Biochemist: The target is a cyanobacterial 2Fe-2S iron-sulfur cluster-binding protein, or possibly one domain of it, and the binder is a nanobody.

Target: MAHAIVDVPPELEESTEPSTAKASQPAIVTFAKSGKTISCDDSAPILEIAEREGIELDSSCRGGTCGTCKQKLLSGEVRYENEPQALSNGDRQQGYILACSAHPIGPVEIDA

Starting nanobody: QVQLQESGGGLVQAGGSLRLSCAASGRTSSIIAMGWFRQAPGKEREFVAAIFWIGDYTKYVDSVKGRFTISRDNSKNTVYLEMNSLKPEDTAVYYCGANTDRTFHYNRPEEYNYWGQGTQVTVSS

This is the structural model for those sequences.
């Protein structure tokens, strides 16, 4: 299973500086209104996952920079690479996430 | 190529229980999810339950939630539907479907790639 690692080249050796980069984790994103479900990994935000699969989310910030990509998480959990500045405490308590920056943790269900 | 074989159907009195099985064979490594659907005479095939291989994530139609449990055998390519508190309206032919596409609608029968032959469940009063 493990393969030899090299720096120069070998093209045969990956320069995994015992790379501490974590492998992506399996995820499932379900869009509850349609039942559309995507088996994927957690490397991309939910908005990007939806767009890759042709699912249009209600969001005027499709560029991913404001609070208008807010979506309700019906079940599951998400994680953020950056603190979600546009999400109020009230939003969080009502189950809202920012789809443009939220990554799925395992199975998640979005009210869209 | 995937082949599905249902079993476990039969006649049962209302309030009773049955366990359906669906064994998958062939190129089973491509399966992403499996589901149970049912069809009563004169009606369209309707979604009952689905299970995804990732995380054993499950979905149910509302009318069976709390009464039916979908599960799978981790060591085999077999999916089960445990049906408890059965009602006459649960009477139908139950079909097992399998999906190999990573993106699909779990509750739409036309999006499942493979189907078994069905097994009859009859719930009498």

Where is the site?

Structural biologist: Mostly on target strands, around Ile28, Thr37 and Pro107, with nearby loops and the helical Glu53. Numbering is sequential along each chain, with no antibody scheme. All structures and outcomes here are computed predictions, not measurements. Each design mutates the reference, the best nanobody so far.

Biochemist: How does Thr103Val, in CDR3, affect the bound state?

Structural biologist: It is predicted to stabilise it. Threonine lies against the target's Lys36, Ile38 and Glu53, hydrogen-bonding to the glutamate. Valine gives up that bond but keeps those neighbours, and a methyl probably suits Ile38 better than a hydroxyl does. Elsewhere, binder Ile32, Tyr57 and Tyr106 gain contacts. This becomes the reference.

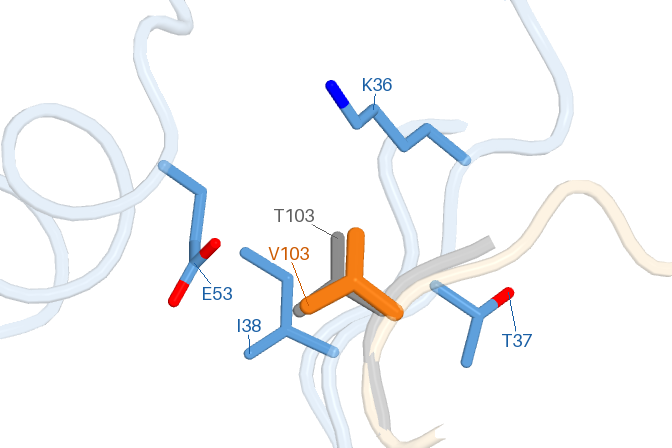
Thr103Val, with the old side chain gray, the new one orange, and target Lys36, Thr37, Ile38 and Glu53 blue. In every panel, a dashed line is a polar contact in that particular model; the text counts only contacts that most of the models share.

Biochemist: Does Tyr57Met, in CDR2, favour binding or disfavour it?

Structural biologist: It strongly favours it in the prediction. Tyrosine touches target Ile28, Thr30 and Pro107 and hydrogen-bonds to Thr30 and Glu109. Methionine keeps only Pro107 but reaches Ser75 and Val108, while binder Ile54 and Lys59 extend their contacts. A flexible nonpolar chain may let the loop settle more snugly. It is carried forward.

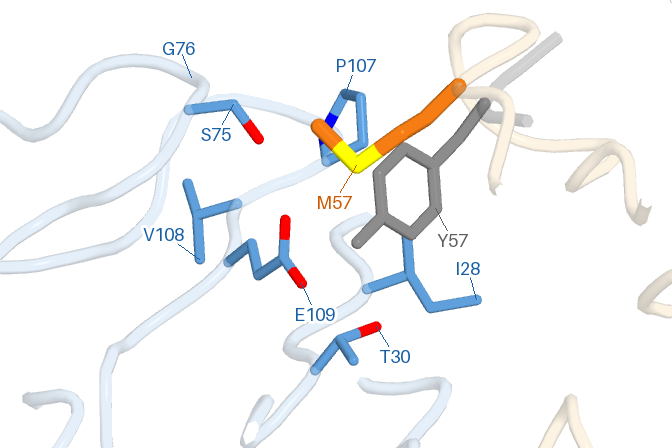
Tyr57Met with target Ile28, Thr30, Ser75, Pro107, Val108 and Glu109.

Biochemist: Would Tyr106Leu, in CDR3, be a stronger or weaker candidate?

Structural biologist: Much weaker, the prediction suggests. Tyrosine rests against target Thr30 and Gly35, with a main-chain hydrogen bond to Gly35. Leucine only grazes Gly35 and Thr37, and that bond disappears. A flat ring probably covers the exposed backbone at a glycine better than a branched chain can.

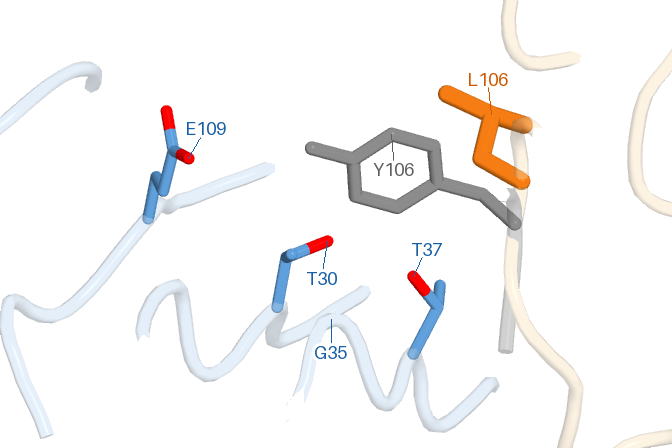
Tyr106Leu with target Thr30, Gly35 and Thr37.

Biochemist: Quick check on Arg102Glu, also in CDR3: gain, loss or wash?

Structural biologist: A predicted wash. Arginine's salt bridge to target Glu53 goes, as does an extra hydrogen bond to Ser39, but glutamate still touches Ser39 and pairs with its backbone. Tolerance of a reversed charge suggests the bridge contributes little.

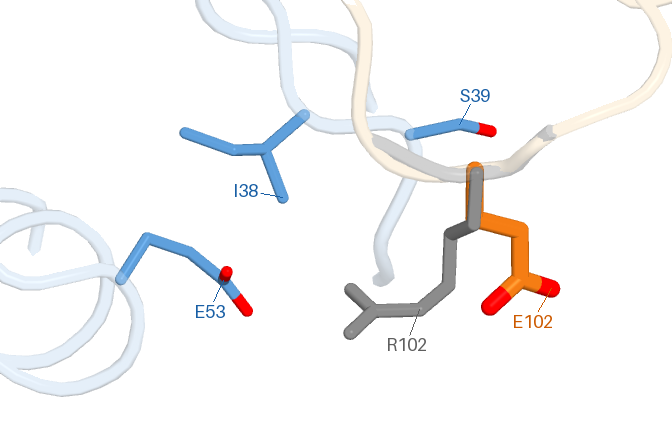
Arg102Glu with target Ile38, Ser39 and Glu53.

Biochemist: What does Ile54Val, in CDR2, do to the bound state?

Structural biologist: Its computed stability is essentially unaltered. Both side chains meet target Pro26, Ala27, Ile28 and Gly106, so isoleucine's extra carbon seems dispensable on this nonpolar patch. The reference keeps isoleucine.

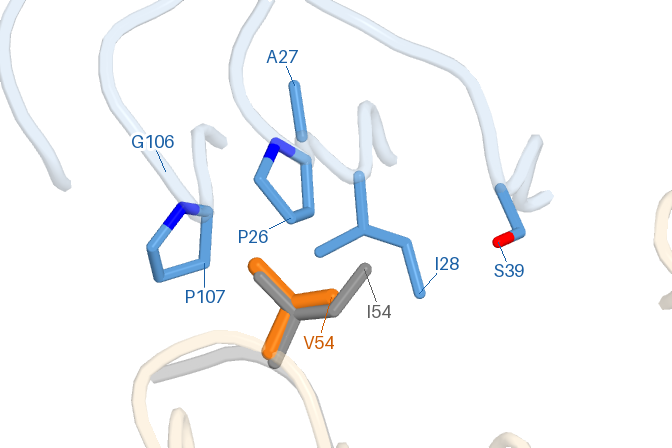
Ile54Val with target Pro26, Ala27, Ile28 and Gly106.

Biochemist: Is Phe104Glu, in CDR3, favourable for binding?

Structural biologist: It is predicted to be very unfavourable. Phenylalanine leans on target Thr37, and their backbones hydrogen-bond. With glutamate, the nanobody cannot be placed reliably, so its contacts are unknown. Losing the ring and introducing a charge could both hurt.

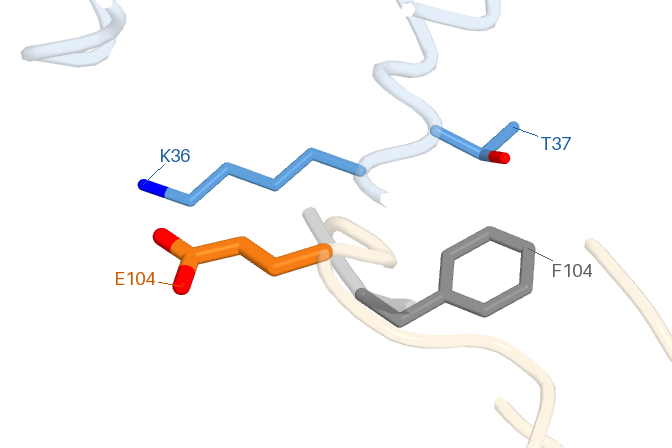
Phe104Glu with target Lys36 and Thr37.

Biochemist: Is Tyr106Ala a stronger or weaker candidate?

Structural biologist: Far weaker, as modelled. Alanine hardly reaches target Gly35, losing both the main-chain bond and the Thr30 contact. Binder His105 trades packing for a hydrogen bond at target Ser34, but a methyl apparently cannot fill the ring's place.

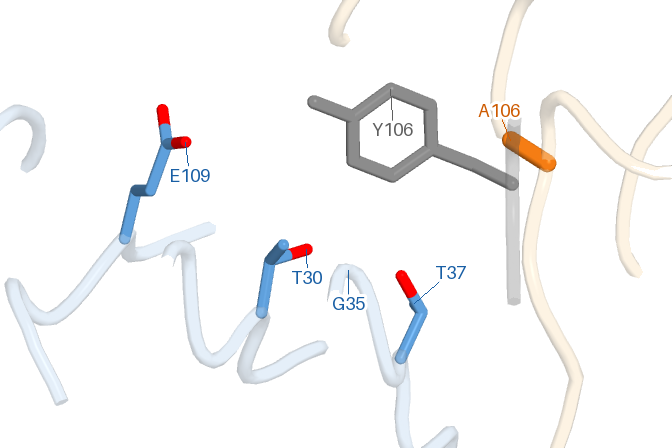
Tyr106Ala with target Thr30, Gly35 and Thr37.

Biochemist: Lys59Trp, in CDR2: gain, loss or wash?

Structural biologist: A large predicted loss. Lysine touches target Thr30 and forms a salt bridge with Glu109. Tryptophan touches both but cannot pair with the charge, and binder Ile54 loses target Gly106. The missing charge, the added bulk or both may be responsible.

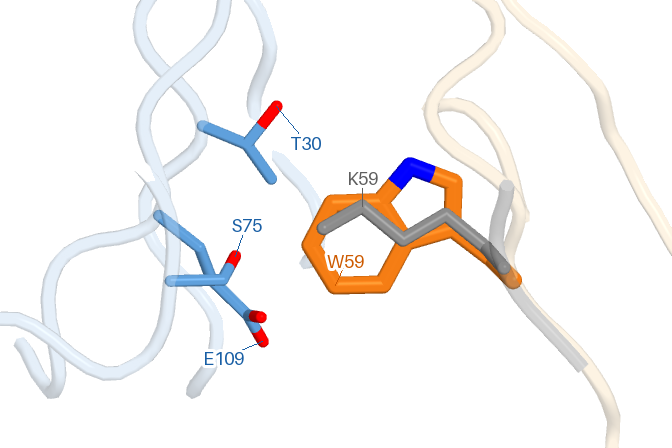
Lys59Trp with target Thr30, Ser75 and Glu109.

Biochemist: How would you characterise the impact of Asn99Thr, in CDR3?

Structural biologist: The modelled bound state is stabilised. Neither residue makes a lasting contact with the target, so the contacts don't explain it; an effect on loop shape is only a guess. Threonine joins the reference.

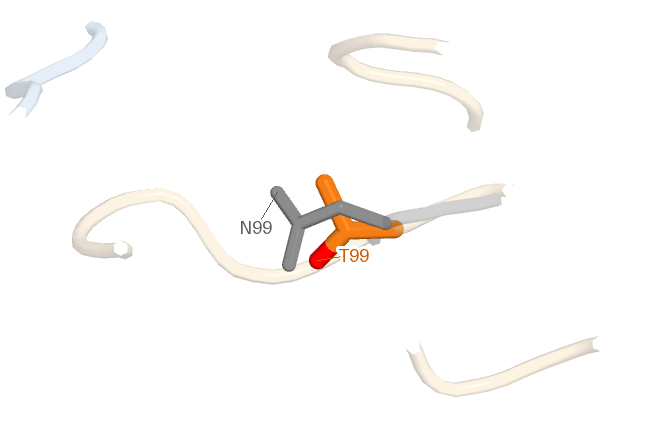
Asn99Thr, with no target residue close enough to be drawn.

Biochemist: Does Met57Ile favour binding or disfavour it?

Structural biologist: The prediction disfavours it. Methionine spans target Ser75, Pro107 and Val108, whereas isoleucine retains only Pro107, and binder Lys59 slips off target Thr30. Being nonpolar seems insufficient here; methionine's unbranched reach probably matters.

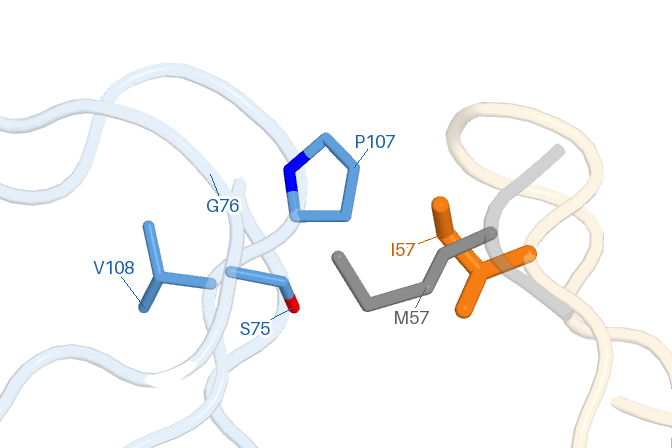
Met57Ile with target Ser75, Pro107 and Val108.

Biochemist: Would Arg102Glu be stronger or weaker now that the reference carries Thr99?

Structural biologist: Neither; its predicted binding is equivalent. Again the salt bridge to target Glu53 is lost, while the contact and main-chain bond with Ser39 survive. Arginine stays.

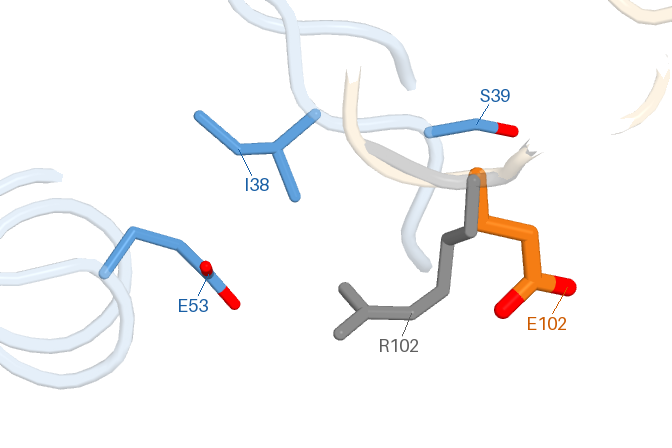
Arg102Glu in the Thr99 background, with target Ser39 and Glu53.

Biochemist: Gain, loss or wash for Phe104Leu?

Structural biologist: A heavy computed loss. In this reference, phenylalanine touches target Ile28 as well as Thr37. Leucine yields no trustworthy bound arrangement. Since it is uncharged and hydrophobic, the ring's size or shape is probably what is missed.

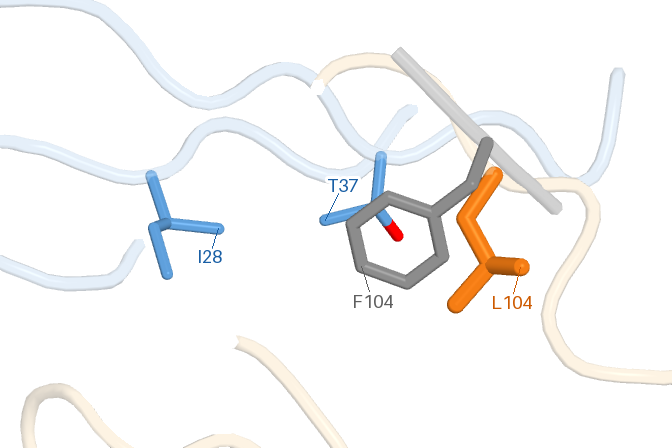
Phe104Leu with target Ile28 and Thr37.

Biochemist: How does the bound state respond to Arg102Ser?

Structural biologist: It is predicted to be about as stable. Serine cannot bridge to target Glu53, yet keeps the contact and main-chain bond with Ser39. This position seems to work through its backbone, whether the side chain is positive, negative or small.

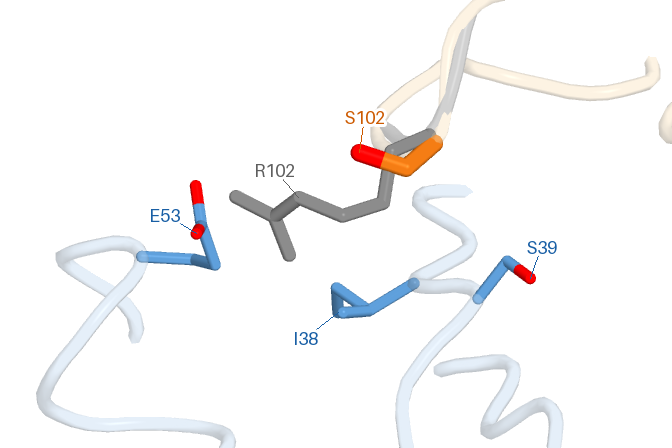
Arg102Ser with target Ile38, Ser39 and Glu53.

Biochemist: Does Gly55Val, in CDR2, help binding or hinder it?

Structural biologist: It is expected to hinder it greatly. Glycine just brushes target Pro107; valine presses against Ala27, Ile28, Gly106 and Pro107. But binder Ile54 loses Ala27 and Gly106, and Lys59 loses target Thr30. Valine may crowd its neighbour out, or strain a turn that needs glycine's flexibility.

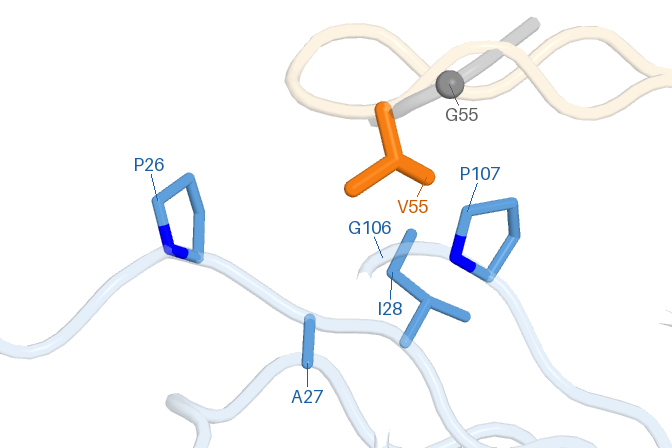
Gly55Val with target Ala27, Ile28, Gly106 and Pro107.

Biochemist: Would Phe104Met make a stronger or weaker candidate?

Structural biologist: A much weaker one, by prediction. The main-chain bond to target Thr37 holds, but methionine loses the ring's packing against Ile28 and Thr37. Binder Met57 picks up Ile28, evidently without compensating. Again the ring appears to matter.

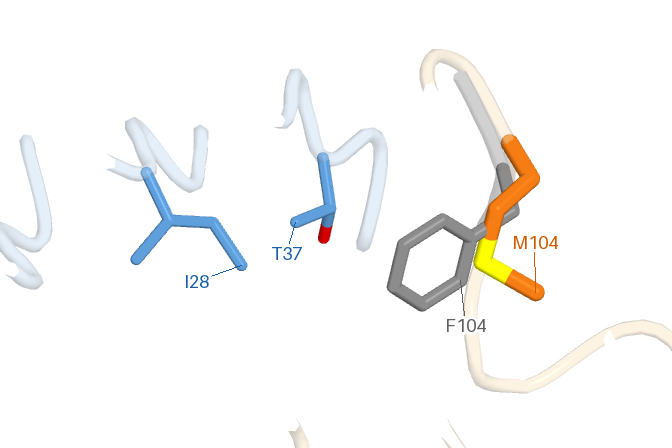
Phe104Met with target Ile28 and Thr37.

Biochemist: And Phe52Leu, in CDR2: gain, loss or wash?

Structural biologist: A computed wash. Leucine keeps phenylalanine's contacts with target Ile28 and Thr37. Binder Phe104 meets those same residues, but from position 52 an aliphatic chain seems enough. The reference is unchanged.

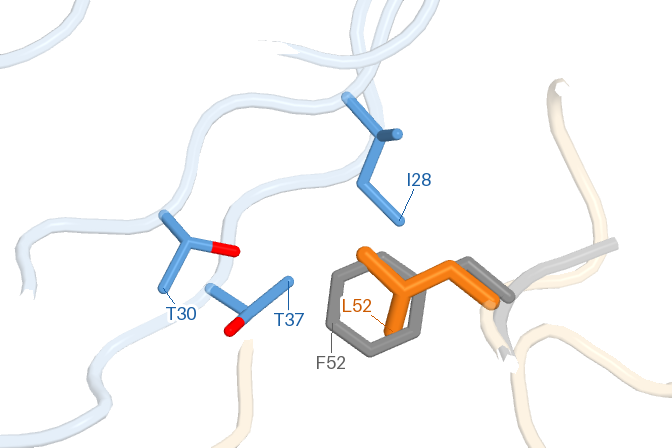
Phe52Leu with target Ile28, Thr30 and Thr37.

Biochemist: What is the impact of Tyr106Asn on the bound state?

Structural biologist: It is sharply destabilised in the model. Asparagine preserves the contact and main-chain bond with target Gly35 but loses Thr30. That bond alone therefore seems insufficient, and the ring's reach to Thr30, which leucine and alanine also lack, probably counts.

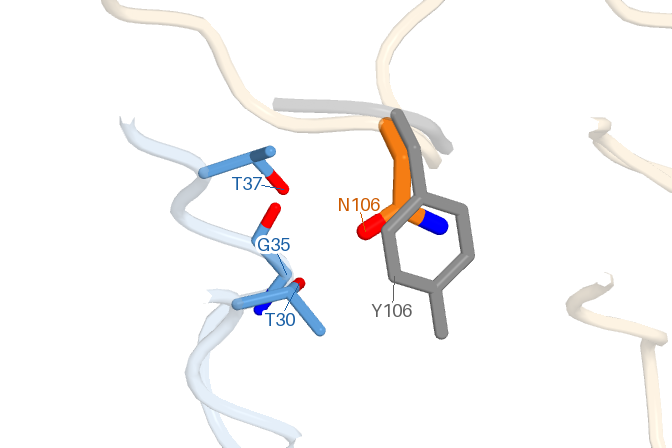
Tyr106Asn with target Thr30, Gly35 and Thr37.

Biochemist: Which design is best overall?

Structural biologist: Tyr57Met/Asn99Thr/Thr103Val. It is predicted to bind far better than the starting nanobody, and its interface is modelled with confidence.

Final nanobody: QVQLQESGGGLVQAGGSLRLSCAASGRTSSIIAMGWFRQAPGKEREFVAAIFWIGDMTKYVDSVKGRFTISRDNSKNTVYLEMNSLKPEDTAVYYCGATTDRVFHYNRPEEYNYWGQGTQVTVSS

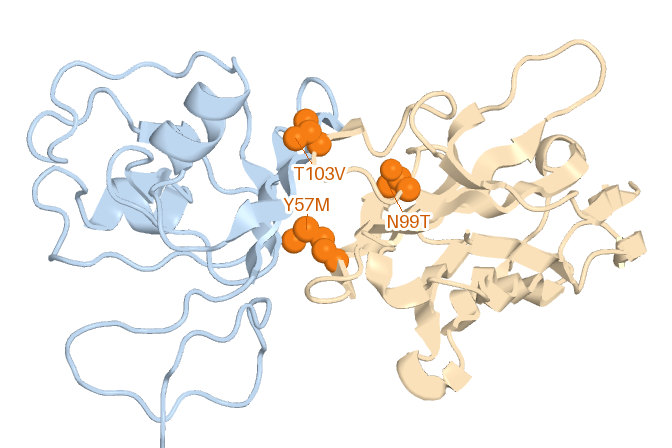
The final complex, with the target pale blue, the binder pale orange and the side chains that differ from the start as orange spheres.

Biochemist: So what does this target want from a binder?

Structural biologist: The predictions favour a CDR3 whose backbone bonds to target Ser39, Thr37 and Gly35, through binder positions 102, 104 and 106. They favour rings there too: Phe104 against target Ile28 and Thr37, and Tyr106 over Thr30 and Gly35. Nonpolar valine suits 103, beside target Ile38, and threonine suits 99 for unclear reasons.

In CDR2, they favour flexible Met57 reaching target Ser75, Pro107 and Val108, Lys59 paired with target Glu109, and glycine at 55. There is latitude at 102, and slightly smaller hydrophobic residues serve at 52 and 54. They argue against removing either CDR3 ring, branching at 57, or adding bulk at 55 or 59.